# Side-chain swaps in a minibinder against an Actinomycetes HIRAN domain-containing protein

The target was a HIRAN domain-containing protein from Actinomycetes, possibly a single domain of it.

Target sequence: MTILLARPVRGVSVRSRKSPGNCAPDWGYAVVDFEPIPDGESSSVEFACAPCHDTELNDALAEGGLIELAGTGTHDPGRRRGEPVSARVVVRVIQQAEVDSCAAVYRGLGVLAVREMLNCLDQDRAPQPIITRISIGFRP

Starting binder sequence: MTEEQKKEIVKRLAEKDTGKPIEAEYDEDSPYKWVFKYDEEEDVYLAQVYKKGSDFWLYALELESIEKLKNFLKNQ

Computed backbone of the complex, before any changes:
């Protein structure tokens, strides 16, 4: 059974802060909207902004979001296992730090954006900014 | 996570105790756990995800107030 969005959830802001003493790239920032789509359509990701020139970051954000929507996290650390959710994902902002950004961080941000969206629907509330610290070994 | 654990987490962290972090179940029979602590240096609460048996956290959420901590726990 696939869950459909009853309403859009817009302005989901996810940020990974540079941790003091962490040498690995751990900075990232994105803002994402989640829009309803008709039953029977597959989730998609579109960039309504200038994407990162390092395209692997854009791909990682999209991958993290789509995998978390699918709810297939039984084999991935820190991933959701649950009913599939269908949504059109619209990236409004994505930014990179040339030295401090990597794909693993953006994949994690995609995951967290979906979780906040689902929490907003469950609690009938607006998104709150998500501020995280992603450690060196995190593999979503 | 039980409602009693949630109340204990809120009570201890509201005191900004820098003692032992508080562990909680991430999910039933999960290889992961939550670790909650107060970060005195940044004056924020941290909800960290650890793999059981590991010394390293995978990621942490920064919760700037006790109210944000309470809201986070409602989802757990």
């Amino acid at each position: 059974m696939t869950i459909l969005l009853a309403r859009p959830v817009r302005g989901v802001s996810v940020r990974s802060r540079k941790s003091p003493g962490n040498c690995a790239p751990d900075w990232g920032y994105a803002v994402v909207d989640f829009e309803p789509i008709p039953d029977g359509e597959s989730s998609s990701v579109e960039f309504a902004c200038a994407p990162c020139h390092d395209t692997e970051l854009n791909d990682a954000l999209a991958e993290g979001g789509l995998i978390e929507l699918a709810g297939t996290g039984t084999h991935d650390p820190g991933r959701r296992r649950g009913e599939p959710v269908s949504a059109r994902v619209v990236v409004r902002v994505i930014q990179q730090a040339e030295v401090d950004s990597c794909a693993a961080v953006y994949r994690g941000l995609g995951v967290l954006a979906v979780r906040e969206m689902l929490n907003c629907l469950d609690q009938d509330r607006a998104p709150q900014p998500i501020i995280t610290r992603i450690s060196i070994g995190f593999r979503p | 996570m039980t409602e009693e654990q949630k109340k204990e987490i809120v009570k201890r962290l509201a005191e900004k105790d820098t003692g032992k972090p508080i562990e909680a179940e991430y999910d039933e029979d999960s290889p992961y756990k939550w670790v909650f602590k107060y970060d005195e240096e940044e004056d924020v609460y941290l909800a960290q995800v650890y793999k059981k048996g590991s010394d390293f956290w995978l990621y942490a959420l920064e919760l700037e107030s006790i109210e944000k901590l309470k809201n986070f726990l409602k989802n757990q």

Nothing was measured in the laboratory; all structures and binding outcomes are computed predictions.

## Trial 1: E42D and L61K

The starting design had no reliable pose, so no contacts could be assigned to its loop residue E42 or strand 4 residue L61. With E42D and L61K it ranked worse, and the start remained the working design. The variant could not be placed either, leaving the result unexplained.

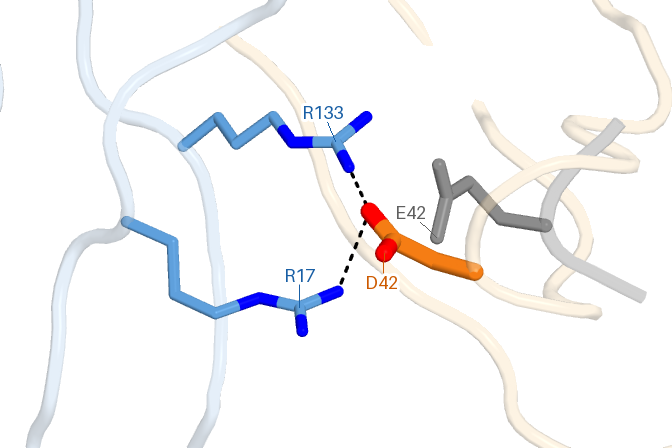
E42D near target R17 and R133, with the old side chain gray, the new one orange and target residues blue. These views use one predicted model apiece and draw its polar contacts as dashes; some don't hold up in repeat predictions, and the text doesn't count them.

## Trial 2: E62D and K68S

E62D shortened an acid on binder strand 4, and K68S removed a positive charge from helix 2; neither old residue had assignable contacts. Predicted affinity rose, and both swaps were kept. A defined pose emerged, in which D62 formed salt bridges with target R17 and R133 and lay against I131, their backbones hydrogen-bonded. Binder S68 only grazed target Q128. Either swap may have helped the binder settle.

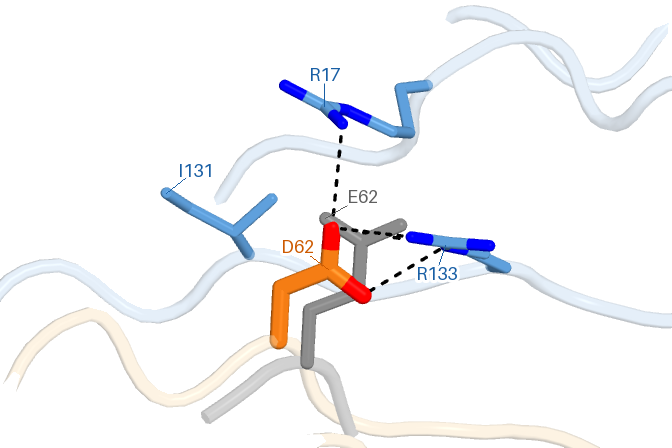
E62D with target R17, I131 and R133.

## Trial 3: E4K and A60D

E4K changed a helix 1 residue without lasting target contact. A60D changed a strand 4 residue whose backbone hydrogen-bonded to target T132 and R133. The pair ranked better and was carried forward.

D60 retained those bonds and added a salt bridge, close packing and further hydrogen bonding with target R133, while binder K4 stayed uninvolved. Binder Y59 gained contact with target L112, although binder D39 and D62 lost their salt bridges to R133, and E42 its bridge to target R17. A well-placed acid beside the arginine plausibly outweighed these losses, but A60D was not tested alone.

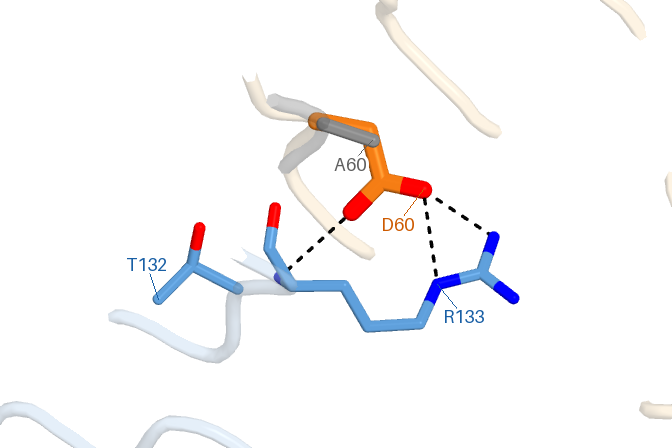
A60D with target T132 and R133.

## Trial 4: D62E and N75Q

D62E restored glutamate where aspartate had met target R17 and I131. N75Q lengthened a helix 2 residue that touched target N119 and hydrogen-bonded to Q123. The modelled interaction got stronger, and both swaps entered the working design. E62 made the same contacts as D62, whereas Q75 shifted its hydrogen bond to target D122, suggesting that the longer amide's reach was useful.

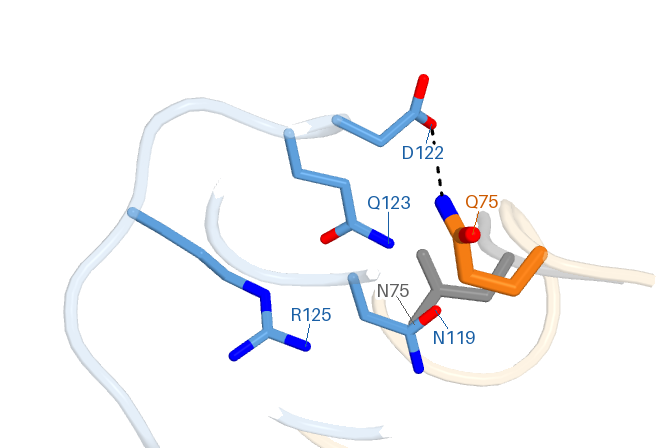
N75Q with target N119, D122, Q123 and R125.

## Trial 5: D60E and S68L

D60E lengthened the acid that now bridged target R17 and R133, and S68L put a hydrophobic group where serine skimmed target Q128. Predicted affinity fell sharply, and neither swap was kept. No dependable pose remained. The longer acid may have fitted the arginines poorly, though the leucine could also have been responsible.

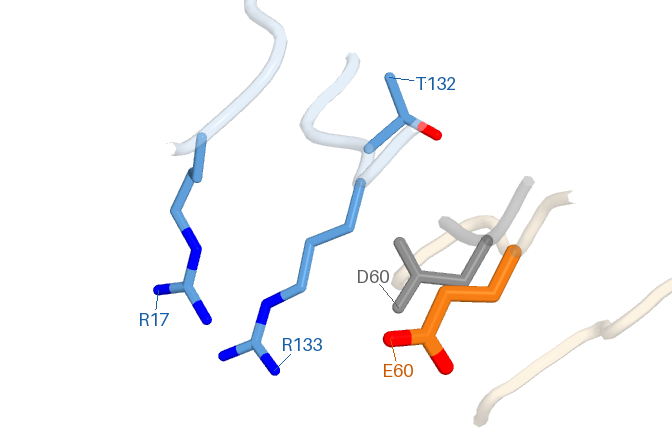
D60E with target R17, T132 and R133.

## Trial 6: Y32N and Q48S

Y32N removed a strand 2 ring that rested on target D76 and P77, while Q48S shortened a strand 3 residue in marginal contact with target R133. The variant ranked far worse and was dropped. N32 scarcely reached P77, and S48 had no persistent partner. Binder E42 regained target R17, but binder L58 lost contacts with target S135 and F138, as did binder N71 with target Q128. Losing the ring may have loosened the wider interface.

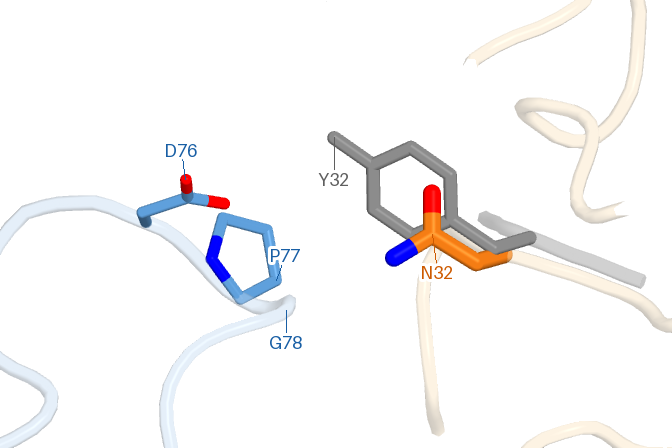
Y32N with target D76, P77 and G78.

## Trial 7: D60E and N71E

D60E, at the acid facing target R17 and R133, was next combined with N71E. On helix 2, N71 had leaned on target R125 and hydrogen-bonded to Q123 and Q128. A large decrease in predicted affinity left the working design unchanged. The variant could not be placed reliably; its resemblance to trial 5 cast suspicion on D60E without clearing N71E.

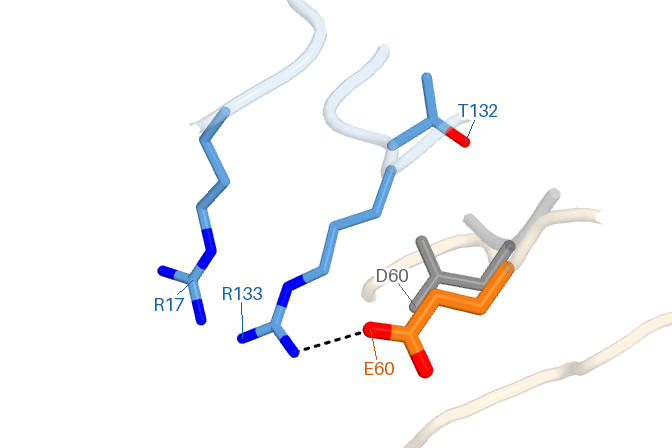
D60E beside target R17, T132 and R133.

## Trial 8: Y26F and E62G

Y26F took the hydroxyl from a loop residue lying against target P77. E62G deleted the side chain that paired with target R17 and covered I131. The modelled interaction became much weaker, and both swaps were discarded. F26 still met P77, but G62 kept only the backbone bond to I131, and binder W57 and L58 lost hydrogen bonds to target S135. Glycine was the likelier cause, since it offers little packing and tends to destabilize strands.

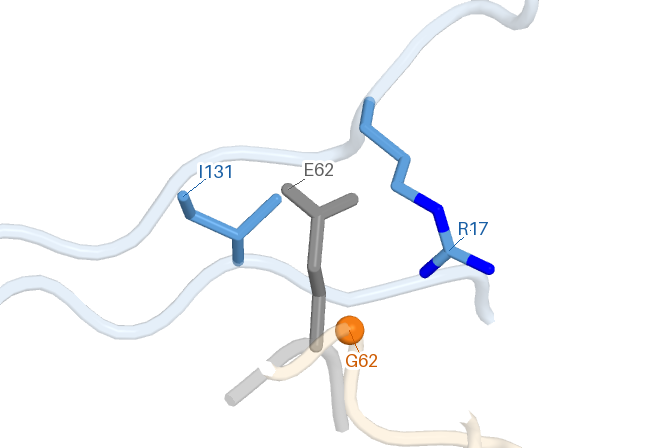
E62G with target R17 and I131.

## Trial 9: D60K and N71R

D60K reversed the charge facing target R17 and R133, and N71R added a positive charge where asparagine contacted target Q123, R125 and Q128. This combination ranked far worse and was not retained. It gave no trustworthy pose. Repulsion is a reasonable inference, because both new residues would have sat beside target arginines.

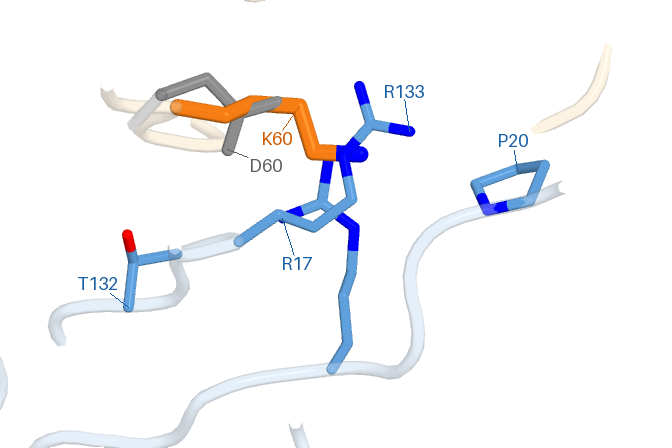
D60K, with the variant laid onto the earlier design's pose, near target R17, P20, T132 and R133.

## Trial 10: W57Y and L58V

W57Y and L58V shrank neighboring residues at the entry to strand 4. W57 had rested against target R133 and L58 against F138, and both backbones bonded to target S135. Predicted affinity dropped steeply, so the old residues stayed. Without a credible pose, the new contacts were unknown, but smaller side chains may have given the strand pairing too little support.

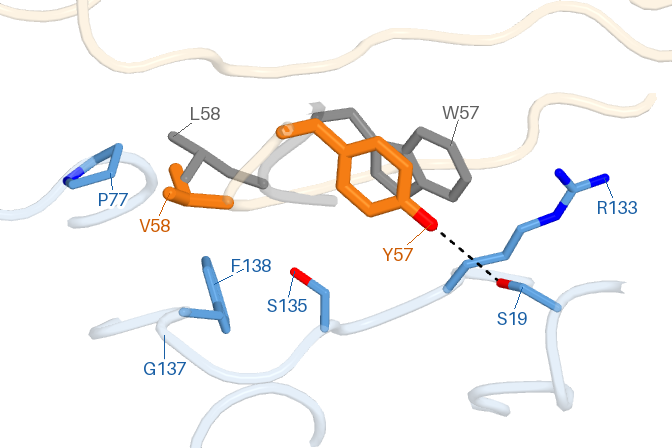
W57Y and L58V with target S19, P77, R133, S135, G137 and F138.

## Trial 11: D60R and K74R

D60R replaced the acidic partner of target R17 and R133, and K74R altered a helix 2 residue touching target Q123. The variant ranked worse and was set aside. It adopted a different pose, with the R60 backbone bonded to target S135 and R74 just brushing target N119, D122 and Q123. Charge reversal may have pushed the strand from its earlier position.

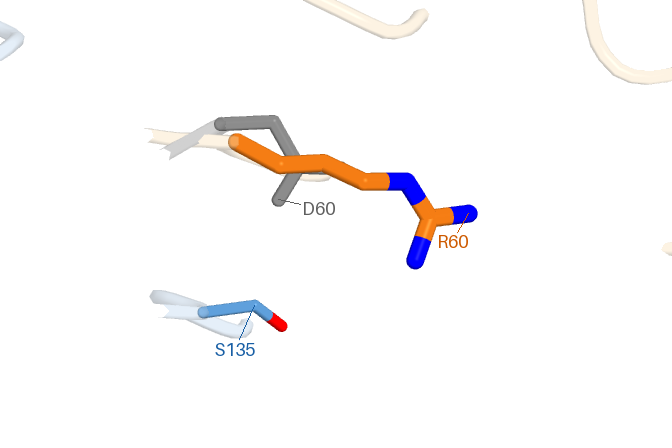
D60R near target S135, with the old binder laid onto the new pose.

## Trial 12: Y59K and E64H

Y59K replaced a strand 4 tyrosine that nestled among target L112, I134 and F138 and hydrogen-bonded to R115. E64H changed a loop residue adjoining target I131. The modelled interaction weakened greatly, and neither swap advanced. No reliable placement was found. Lysine probably suited the hydrophobic patch poorly, although its effect could not be separated from the histidine's.

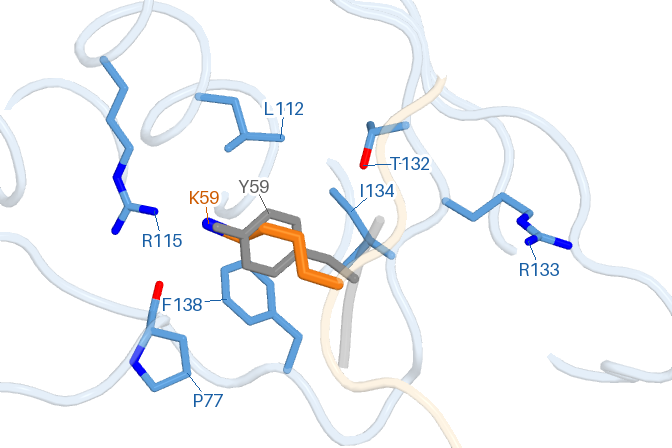
Y59K, with the variant laid onto the earlier design's pose, among target residues including L112, R115, I134 and F138.

## Trial 13: D60E and Q75N

D60E again extended the acid between target R17 and R133. Q75N shortened the amide that touched target N119 and Q123 and bonded to D122. Predicted affinity decreased markedly, and the working design stood. E60 kept the R133 salt bridge but lost the R17 bridge and the side-chain bond to the R133 backbone. N75 hydrogen-bonded to N119, D122 and Q123, so the geometry of glutamate seemed the more likely problem.

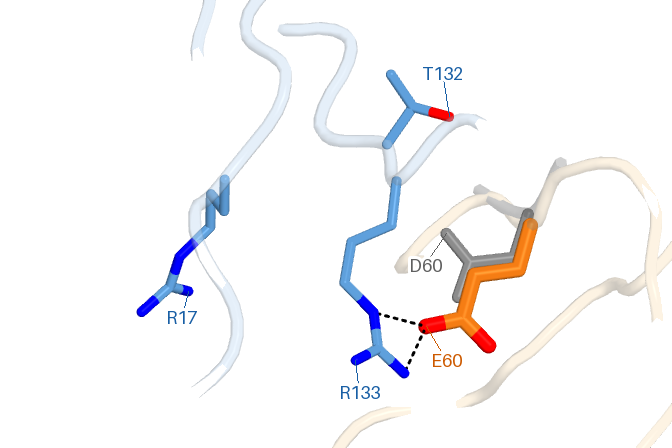
D60E alongside target R17, T132 and R133.

## Trial 14: L58K and S68E

L58K put a charge where leucine met target F138 and S135, and S68E added another at a light contact with target Q128. The pair ranked far worse and was rejected. E68 sat more closely against Q128, but K58 retained only backbone pairing with S135, and binder Y59 lost its bond to target R115. Lost hydrophobic contact around F138 could account for the decline.

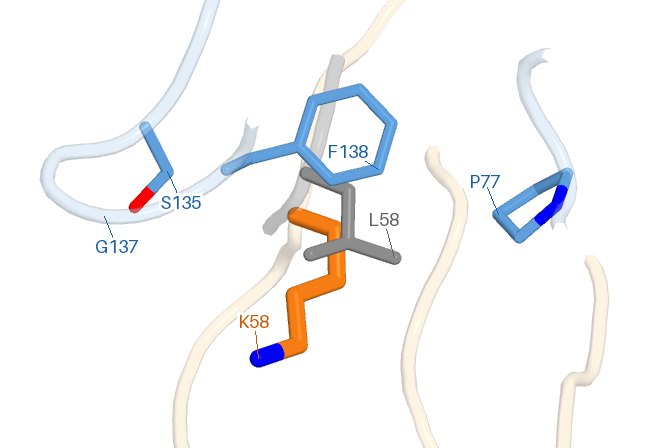
L58K with target P77, S135, G137 and F138.

## Trial 15: L13F and Y45A

L13F on helix 1 and Y45A on strand 3 changed residues with no sustained target contact. Predicted affinity increased, and both swaps joined the working design. Neither new residue engaged the target. The binder's S68 backbone gained a hydrogen bond to target Q128, while its L58 backbone lost one to target S135. These contacts did not clearly explain the gain.

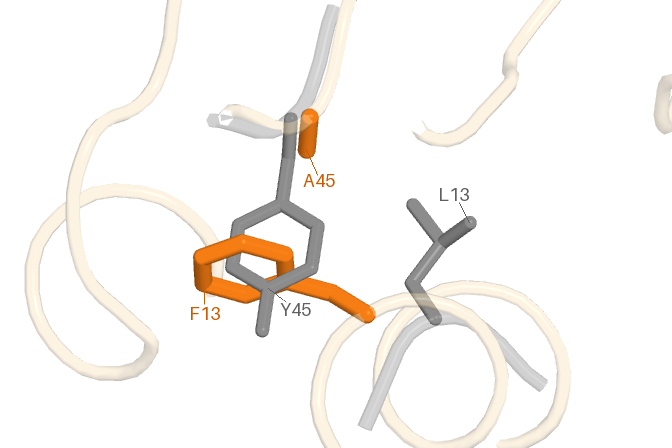
L13F and Y45A, with no target residue close enough to be drawn.

## Trial 16: Y32N and Q75N

Y32N removed the ring lying on target P77, and Q75N shortened the residue contacting target N119 and D122. The modelled interaction got weaker, and neither swap was adopted. N32 still touched P77, while N75 bonded to target Q123 instead of D122. A smaller surface against the proline, the loss of the D122 bond, or both may have mattered.

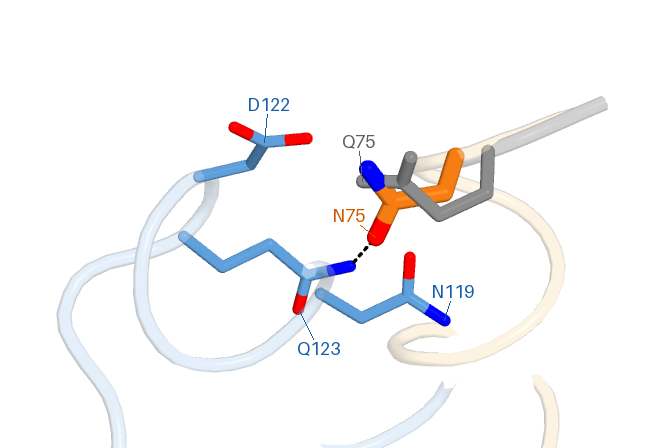
Q75N with target N119, D122 and Q123.

## Trial 17: A47Q and Q75N

A47Q enlarged a strand 3 residue lacking a regular target partner, and Q75N again shortened the amide at target N119 and D122. Predicted affinity fell substantially, so both swaps were dropped. The pose became uncertain. Glutamine at 47 might have crowded the binder's own fold, but no contacts were available to support this.

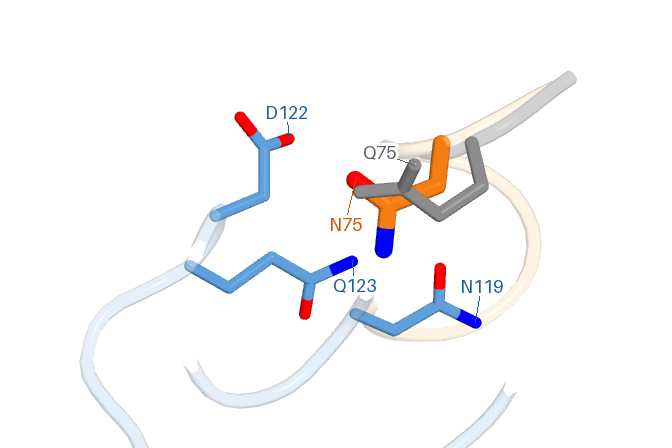
Q75N, with the variant laid onto the earlier design's pose, near target N119, D122 and Q123.

## Trial 18: L58T and N71W

L58T changed the residue whose backbone paired with target S135. N71W introduced a bulky ring where asparagine engaged target Q123, R125 and Q128. The variant ranked far worse, leaving the working design as it was. It had no well-defined pose. Threonine offers less hydrophobic surface than leucine, and tryptophan may have been too large for its polar site.

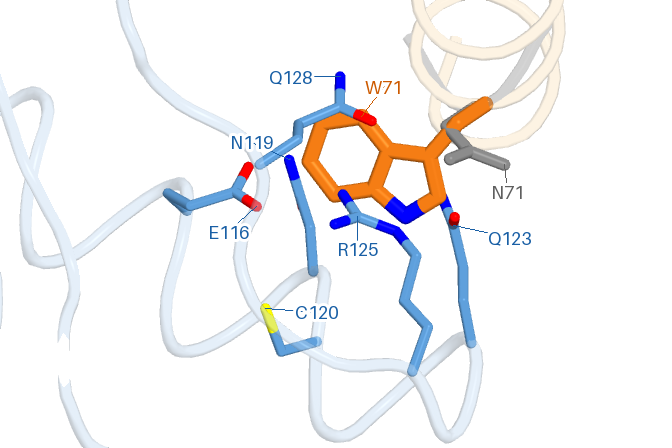
N71W, with the variant laid onto the earlier design's pose, among target residues including N119, Q123, R125 and Q128.

## Trial 19: E62F

E62F alone replaced the glutamate that lay against target I131 and by now formed salt bridges with R17 and R133. Predicted affinity rose, and the swap was kept. F62 preserved the backbone bond to I131 and pressed against R17, I131 and R133, while binder Q75 regained contact with target Q123. Aromatic rings can lie favorably against both isoleucine and arginine, and this packing apparently more than compensated for the lost salt bridges.

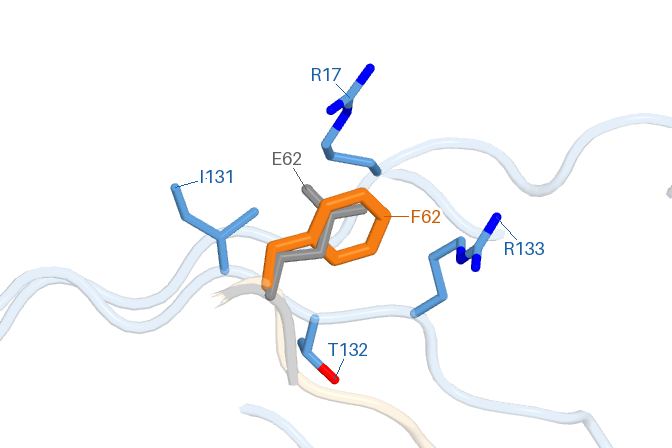
E62F with target R17, I131, T132 and R133.

## The design with E4K, L13F, Y45A, A60D, E62F, K68S and N75Q

The design from trial 19 was the best overall. It ranked far better than the start and had a confidently predicted interface.

Final binder sequence: MTEKQKKEIVKRFAEKDTGKPIEAEYDEDSPYKWVFKYDEEEDVALAQVYKKGSDFWLYDLFLESIESLKNFLKQQ

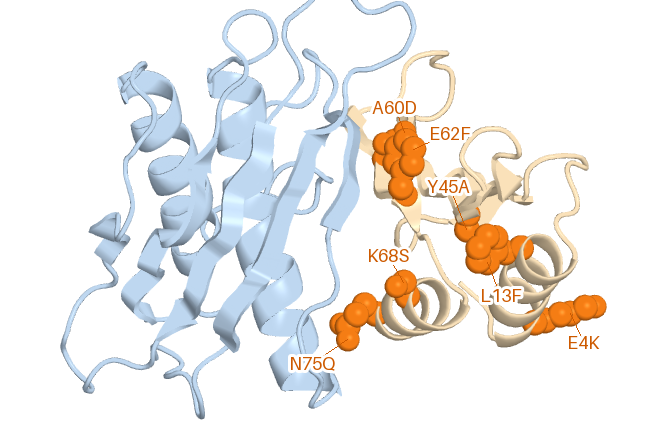
The whole final complex, with the target pale blue, the binder pale orange and side chains that differ from the start as orange spheres.

## What the predictions favored

The predictions favored a binder strand whose backbone at positions 58, 60 and 62 paired with target S135, R133 and I131. Position 60 did best with aspartate facing R133; every variant with glutamate, lysine or arginine there ranked worse. At 62, phenylalanine outranked glutamate, while the glycine variant fared poorly. Only E62F was tested alone, so the other preferences are inferences from paired swaps.

Large hydrophobic or aromatic side chains supported this pairing: binder W57 against target R133, L58 and Y59 around target F138, and Y26 and Y32 on target P77. Helix 2 was favored with neutral polar residues at 68, 71 and 75, where serine, asparagine and glutamine together hydrogen-bonded to target D122, Q123 and Q128.

The predictions argued against shrinking binder positions 32, 57 or 58, placing lysine at 58 or 59, putting charge or bulk at 71, and setting positive residues against the target's arginines.